The target is carboxymuconolactone decarboxylase, an enzyme from Mycobacterium. The site is built almost entirely from helices, with a hydrophobic center rich in phenylalanine and methionine and a rim that carries many polar and charged side chains.

Target sequence: MCALESVDLMNQHMYAALASGDITYEELLEFVLHFAVYCGWPRASEAEGAARNEWVRLAEERGEEVPPRPELPTESLGPTDHDVRLDEGEKCFVDVNLLPAPPRDSPYFQAGILAFVFGHLWQRPNLGRRERRLITVAAVGVSGALGPIYSHVGSALESGDISRSEMNEVILQFSAYSGFPKGRVLQTAADQSWQRIAAAMPTANAKGV

The binder is a 78-residue minibinder with three helices. The third lies along the hydrophobic center, while the first two cover the surface beside it.

Starting binder sequence: GKITVEEAQKKTQEFFEEMKAIAASDGGDFKKRDKNMKKAAKLTKKFLEEVPLPQGSGTLKDLYILNLVLFLLDVLGN

Predicted complex (target, then binder):
Amino acid sequence: MCALESVDLMNQHMYAALASGDITYEELLEFVLHFAVYCGWPRASEAEGAARNEWVRLAEERGEEVPPRPELPTESLGPTDHDVRLDEGEKCFVDVNLLPAPPRDSPYFQAGILAFVFGHLWQRPNLGRRERRLITVAAVGVSGALGPIYSHVGSALESGDISRSEMNEVILQFSAYSGFPKGRVLQTAADQSWQRIAAAMPTANAKGV
Amino acid sequence: GKITVEEAQKKTQEFFEEMKAIAASDGGDFKKRDKNMKKAAKLTKKFLEEVPLPQGSGTLKDLYILNLVLFLLDVLGN
């Protein structure tokens, strides 16, 4: 796909999302931030620009004044105490991934994973955990990184944030966009996770005897 | 679910081709571009309503989010 054609398609998708009324501009901008963290900042910068441009276009089409956008309140950045942020990051990491939090012994873990990703991003408003899991599952599926694939598919199912039937539909759509080989990897991860989850479920109360 | 993987891939490819055709048709004309964006919006909503996320649940927001991430990953050189 040529660069000019992909820019036009990006604008069409951003416009379609906003024009639907089913996602707000604030939710779309939060989507862009979550996308940036898992998929890369350069691509996200193009998406942020497209979202803003189409939001303005839609307002103009409707005869609405485009309001100025004030600076966001600094309270939206969360705790200022580093120890509080790291403690909250560990709790969020465990709650989202259903795995022990990593140690604070590298910049990747301390600053990245605990302070920013789980100490902030996953706790931000305007997108809930379910929406963030949808973005993250797609992103790890494209990446091919098996560890993250198994952890995010597994935790989405085990938490109940995405049901087995919903995950099958997510993987169906993923395969339609990204192809069967990558879709098969996601499906294997989902099937293995479900086998583990189902094996851990209490049996029906046959013990009533 | 409701459709096979092959059927979903075919529907998604048809959606891409229709979106590309709309994007290509404006010739730089502002009025055509405006009409075409509305066509693209209607096409996208119809496509998403035909591909349910789960049986008996799911919101259009979830479907727009999933479509956006998959599109961005596919088209923008994931």
């Amino acid at each position: 796909m040529c660069a000019l054609e992909s820019v036009d398609l990006m604008n069409q998708h951003m416009y379609a999302a906003l024009a639907s009324g089913d996602i707000t501009y604030e939710e779309l901008l939060e989507f862009v931030l979550h996308f940036a963290v898992y998929c890369g900042w350069p691509r996200a910068s193009e998406a942020e620009g497209a979202a803003r441009n189409e939001w303005v276009r839609l307002a103009e089409e409707r005869g609405e004044e485009v309001p100025p956008r004030p600076e966001l309140p600094t309270e939206s950045l969360g705790p200022t105490d580093h120890d509080v942020r790291l403690d909250e990051g560990e709790k969020c990491f465990v709650d989202v991934n259903l795995l022990p939090a990593p140690p604070r012994d590298s910049p990747y873990f301390q600053a990245g994973i605990l302070a920013f990703v789980f100490g902030h991003l996953w706790q931000r408003p305007n997108l809930g955990r379910r929406e963030r899991r949808l973005i993250t599952v797609a992103a790890v599926g494209v990446s091919g990184a098996l560890g993250p694939i198994y952890s995010h598919v597994g935790s989405a199912l085990e938490s109940g944030d995405i049901s087995r039937s919903e995950m099958n539909e997510v993987i169906l759509q993923f395969s339609a966009y990204s192809g069967f080989p990558k879709g098969r990897v996601l499906q294997t991860a989902a099937d293995q996770s479900w086998q583990r989850i189902a094996a851990a479920m209490p049996t029906a109360n046959a013990k009533g005897v | 679910g409701k459709i096979t993987v092959e059927e979903a891939q075919k529907k998604t490819q048809e959606f891409f081709e229709e979106m590309k055709a709309i994007a290509a048709s404006d010739g730089g004309d502002f009025k055509k571009r405006d009409k075409n964006m509305k066509k693209a919006a209607k096409l996208t909503k119809k496509f998403l309503e035909e591909v349910p996320l789960p049986q008996g649940s799911g919101t259009l927001k979830d479907l727009y989010i999933l479509n956006l991430v998959l599109f961005l990953l596919d088209v923008l050189g994931n």

All structures and binding effects here are computed, and however reasonable they look, none has been measured. Each mutant is made from the best binder so far, called the template, and compared with it.

## Positions 38 and 41

Valine in place of Lys38, together with isoleucine in place of Ala41, is predicted to impair binding severely. In helix 2, Ala41 nestles against the target's Tyr15 and Ala16, while Lys38 only grazes the surface. The mutant cannot be placed reliably on the target. Isoleucine may crowd a tight spot, though either change could be responsible.

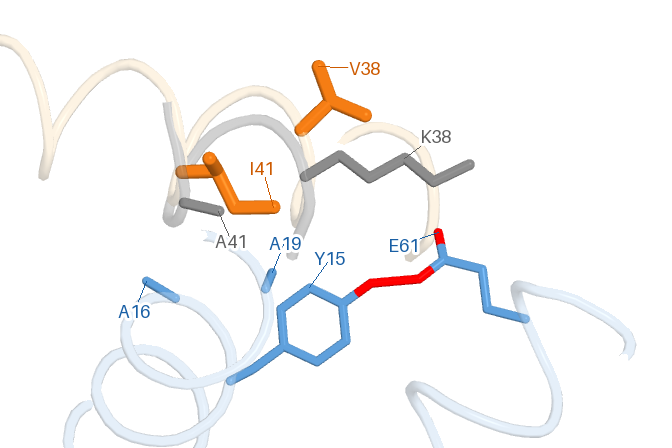
Isoleucine in place of Ala41 and valine in place of Lys38, with old side chains gray, new ones orange, and target Tyr15, Ala16, Ala19 and Glu61 blue. Only one of the repeated predictions is pictured each time, with dashes for its possible hydrogen bonds; a bond that most other predictions lack is treated as absent in the text.

## Position 60

With alanine in place of Leu60, the modelled interface deteriorates sharply. The leucine, early in helix 3, rests against target Asp22, and without it no dependable binding arrangement emerges. That modest contact hardly explains so large an effect, so leucine may also support the binder's own fold.

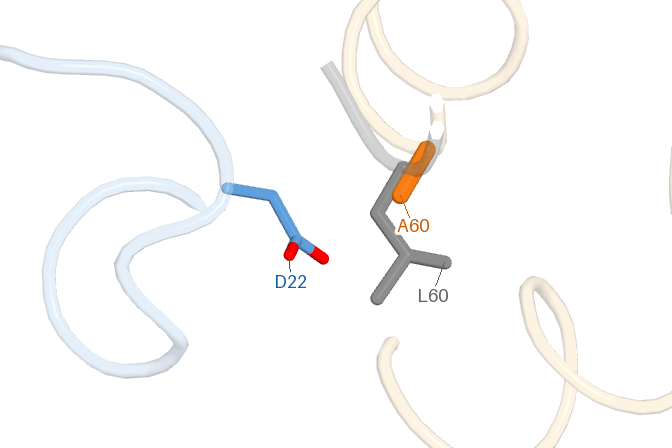
Alanine in place of Leu60, beside target Asp22.

## Position 19

Valine in place of Met19 is expected to hurt badly. From helix 1, methionine lies against target Gln12 and His13, with a backbone hydrogen bond to Gln12. Valine touches target Leu9 instead, and binder Ala23 also loses its backbone bond to Gln12. Methionine's slender, flexible chain probably fits this surface better than a short, branched one.

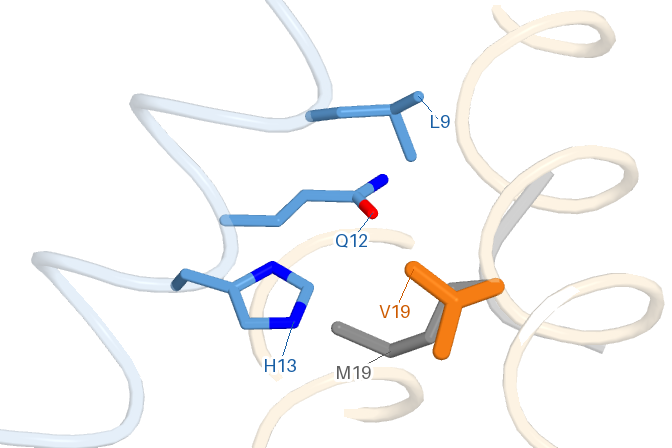
Valine in place of Met19, with target Leu9, Gln12 and His13.

## Position 61

Serine in place of Lys61 is predicted to impair binding greatly. This helix 3 lysine lies against target Glu27 and Glu131 and forms salt bridges with both, whereas the mutant finds no convincing position on the target. Serine presumably gives up those contacts without supplying enough in return.

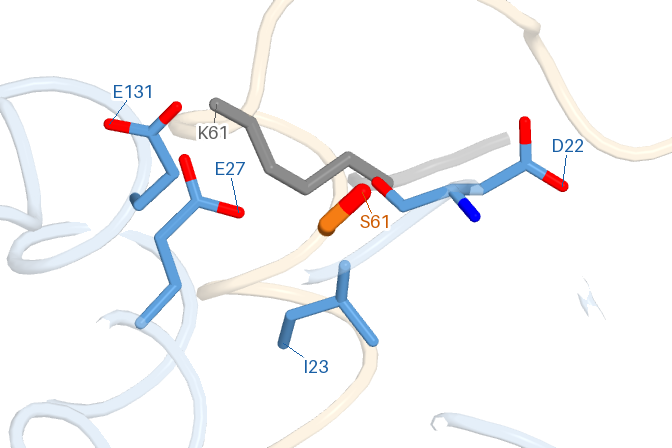
Serine in place of Lys61, laid onto the template's pose, with target Asp22, Ile23, Glu27 and Glu131.

## Positions 19 and 22

The modelled interface deteriorates markedly with tyrosine in place of Met19 and tryptophan in place of Ile22. In the template, Met19 sits against target Gln12 and His13, and its helix 1 neighbor Ile22 just brushes Gln12. The mutant's placement is uncertain. The rigid rings may be too bulky here, but their effects cannot be separated.

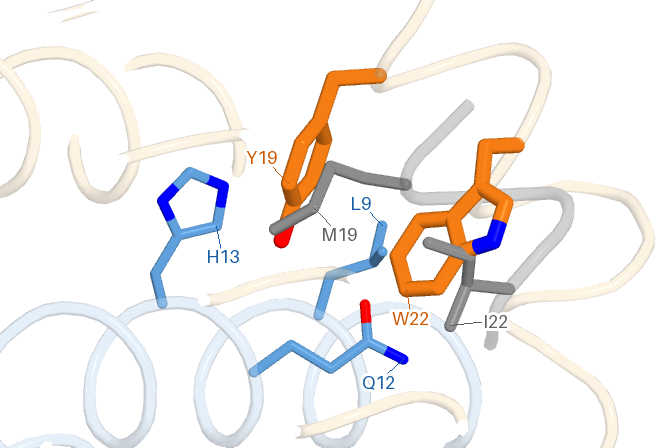
Tyrosine in place of Met19 and tryptophan in place of Ile22, with target Leu9, Gln12 and His13.

## Position 58

Leucine in place of Gly58 is predicted to improve binding greatly. In the loop before helix 3, glycine scarcely reaches target Arg130. Leucine settles against target Glu166, Glu169 and Val170 and adds a backbone hydrogen bond to Glu169. It likely anchors the loop by covering the valine and the nonpolar stems of the glutamates. Although binder Lys61 loses its salt bridge to target Glu131, this mutant becomes the template.

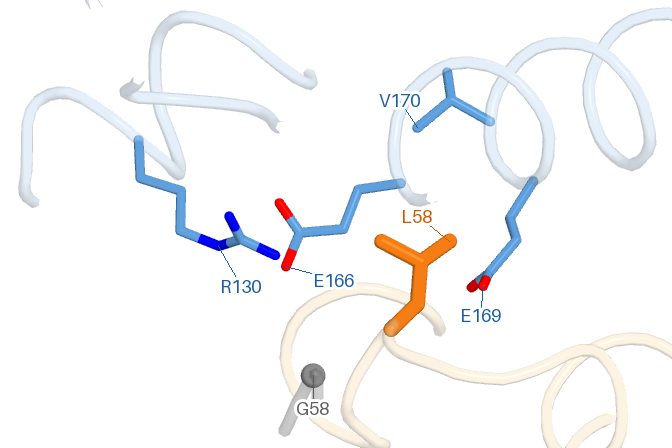
Leucine in place of Gly58, with target Arg130, Glu166, Glu169 and Val170.

## Positions 48 and 58

Phenylalanine in place of Leu48 and isoleucine in place of Leu58 leave predicted binding about the same. Isoleucine loses touch with target Glu166 but keeps Val170 and the backbone bond to Glu169, suggesting that either aliphatic side chain can hold the loop. Position 48, in helix 2, makes little target contact either way. The template stays.

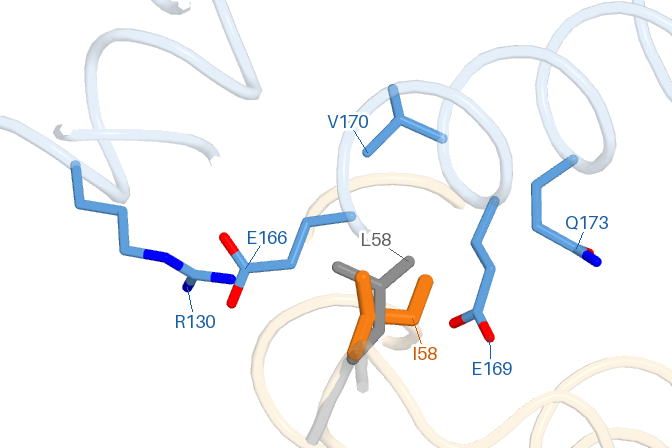
Isoleucine in place of Leu58, with target Glu166, Glu169 and Val170.

## Positions 41 and 61

Combining glycine in place of Ala41 with alanine in place of Lys61 is expected to hurt severely. Glycine removes the methyl group that meets target Tyr15 and Ala16, and may loosen helix 2. Alanine cannot form lysine's salt bridge with target Glu27. No trustworthy complex results, and either loss could contribute.

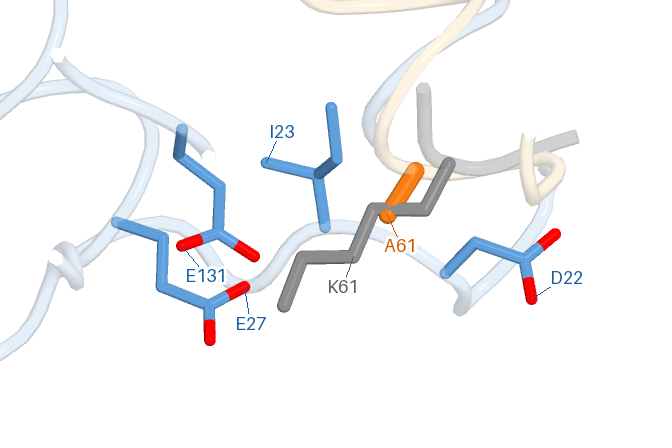
Alanine in place of Lys61, with target Asp22, Ile23, Glu27 and Glu131.

## Position 57

The modelled interface holds steady with glycine in place of Ser57. The loop serine touches target Glu166 and has a backbone hydrogen bond to Glu169, while glycine only skims the surface. Perhaps the binder's neighboring Leu58 secures the loop well enough. The change is not kept.

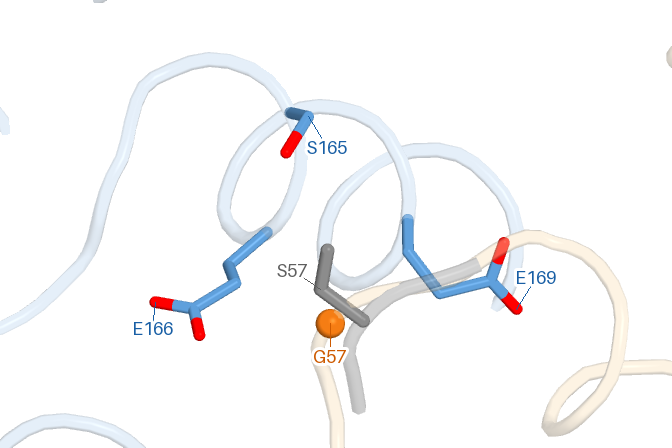
Glycine in place of Ser57, with target Ser165, Glu166 and Glu169.

## Position 12

Histidine in place of Thr12 is expected neither to help nor to hurt much. It retains this helix 1 position's contacts with target Ala176 and Tyr177 and adds a hydrogen bond to target Gln173. Elsewhere, binder Asn67 loses its hydrogen bond to target His13, so gains and losses may cancel. The template keeps threonine.

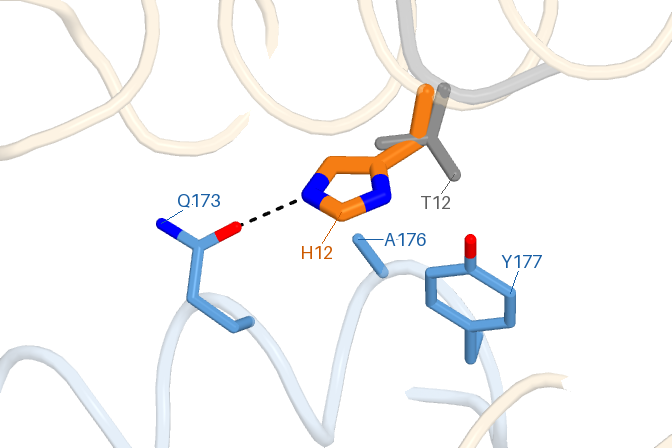
Histidine in place of Thr12, with target Gln173, Ala176 and Tyr177.

## Positions 5 and 41

Lysine in place of Val5, paired with tryptophan in place of Ala41, is predicted to impair binding substantially. Val5, early in helix 1, lies against target Leu172 and Phe180, and Ala41 against target Tyr15 and Ala16. In the mutant the binder shifts, and neither new residue holds a consistent contact. A charge on a greasy patch, a large ring in a small space, or both could be the cause.

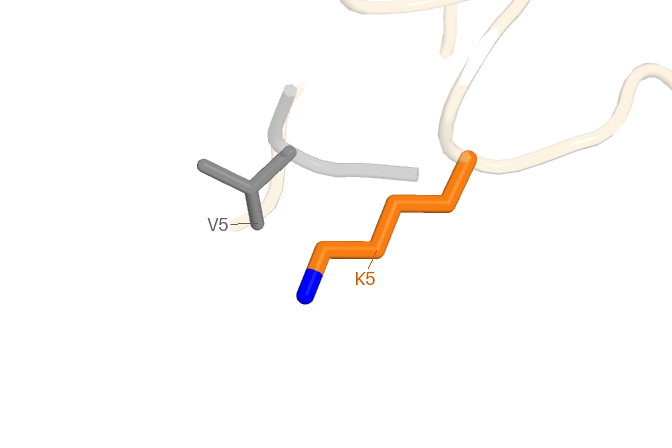
Lysine in place of Val5, with the old binder laid onto the new pose and no target residue close enough to draw.

## Positions 41 and 66

With glutamate in place of Ala41 and asparagine in place of Leu66, the modelled interface deteriorates badly. Leu66, in helix 3, normally sits among target Leu134, Val170 and Gln173, but this mutant has no reliable docking position. Both changes put polar groups where nonpolar ones fitted, and burying them is probably costly.

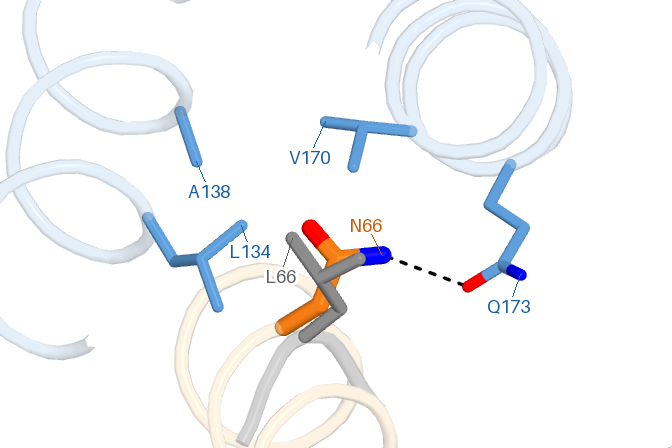
Asparagine in place of Leu66, with target Leu134, Ala138, Val170 and Gln173.

## Positions 16 and 70

Predicted binding hardly moves with histidine in place of Phe16 and alanine in place of Leu70. In helix 1, histidine gives up phenylalanine's contact with target Tyr177. In helix 3, alanine still touches Tyr177 but no longer reaches target Ala138, Gln173 or Phe174. Binder Ile22 and Ala23 gain some packing, yet the contacts do not clearly explain this tolerance. Neither change is kept.

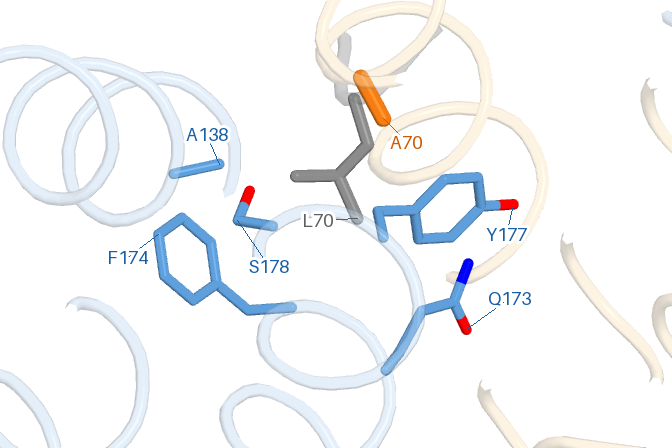
Alanine in place of Leu70, with target Ala138, Gln173, Phe174 and Tyr177.

## Positions 15 and 66

Glutamine in place of Phe15 and phenylalanine in place of Leu66 are together expected to hurt a great deal. Glutamine, in helix 1, largely loses the old ring's contact with target His13. Phe66 keeps leucine's partners and adds target Ala138 and Phe174, but binder Met19 loses its backbone bond to target Gln12. The lost ring may matter, or the new one may wedge the binder out of line.

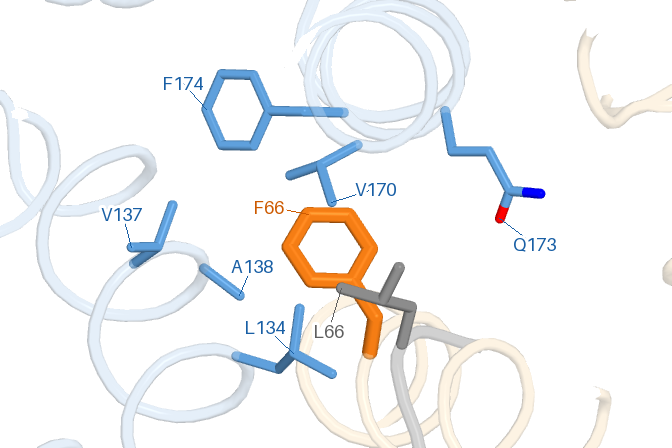
Phenylalanine in place of Leu66, with target Leu134, Ala138, Val170, Gln173 and Phe174.

## Positions 16 and 74

The modelled interface improves with glutamate in place of Phe16 and valine in place of Asp74. Glutamate still lies against target Tyr177 and now hydrogen bonds to it and to target His13, which phenylalanine's side chain cannot do. Late in helix 3, valine presses against Tyr177, which aspartate hardly reached. Either change could supply the gain, and both enter the template.

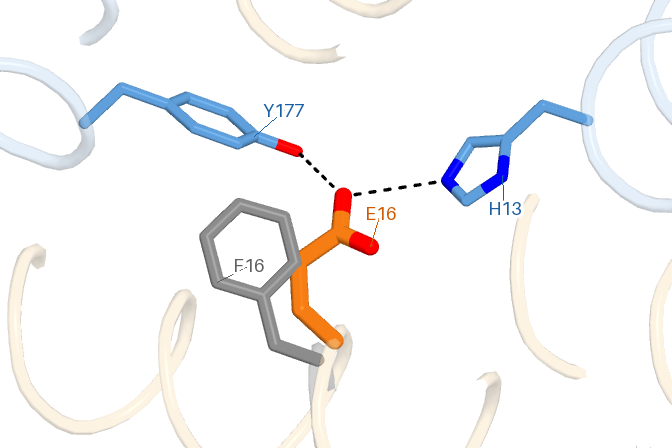
Glutamate in place of Phe16, with target His13 and Tyr177.

## Positions 52 and 61

Phenylalanine in place of Pro52, with threonine in place of Lys61, is predicted to improve binding. Late in helix 2, proline only grazes target Glu169, whereas phenylalanine covers target Leu172, Gln173 and Ala176. Threonine exchanges lysine's salt bridge with target Glu27 for a hydrogen bond to the backbone of target Asp22. The ring plausibly buries more surface while the new bond offsets the lost charge, but their shares are unknown. Both changes are kept.

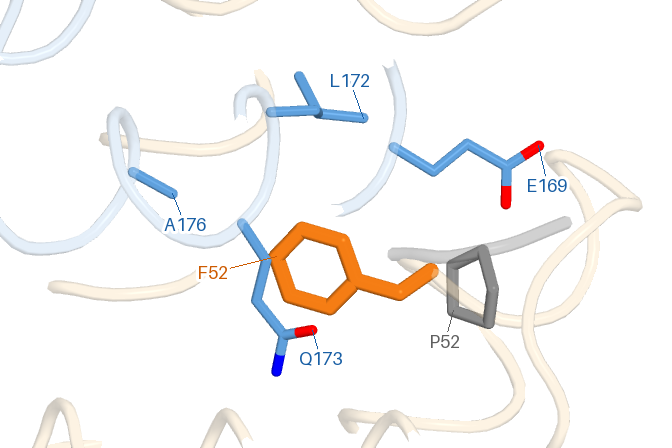
Phenylalanine in place of Pro52, with target Glu169, Leu172, Gln173 and Ala176.

## The design and its target

The best design carries Glu16, Phe52, Leu58, Thr61 and Val74, and is predicted to bind far better than the start.

Final binder sequence: GKITVEEAQKKTQEFEEEMKAIAASDGGDFKKRDKNMKKAAKLTKKFLEEVFLPQGSLTLTDLYILNLVLFLLVVLGN

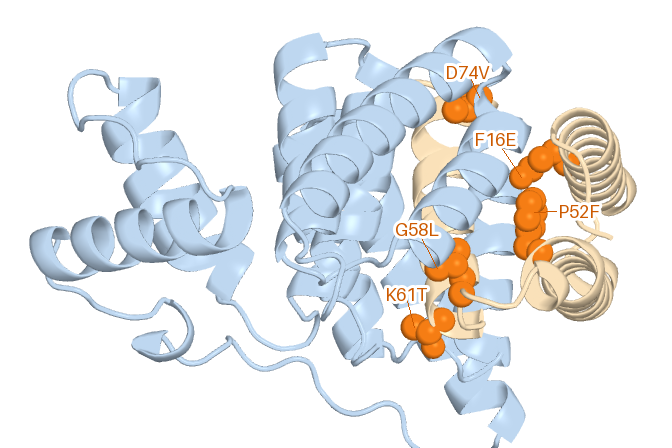
The whole final complex, with the target pale blue, the binder pale orange and the side chains that differ from the start as orange spheres.

The predictions favor a hydrophobic face on helix 3, where binder Ile65, Leu68, Val69, Leu72 and Leu73 cover the area around target Phe31 and Phe35. The clearest single gain is an aliphatic side chain at loop position 58, against target Val170. Two pairs are also favored: Glu16 with Val74, offering hydrogen bonding and packing to target Tyr177, and an aromatic Phe52 with a hydrogen-bonding Thr61. Binder positions 12, 57 and 70 look more forgiving.

The models also favor keeping the binder's flexible Met19 and its Leu60, and avoiding serine at 61. With less certainty, because the changes come in pairs, they favor a small alanine at 41 and a medium-sized leucine at 66: every mutant altering either is predicted to bind far worse. At these close-fitting positions, extra bulk and polar groups appear best avoided.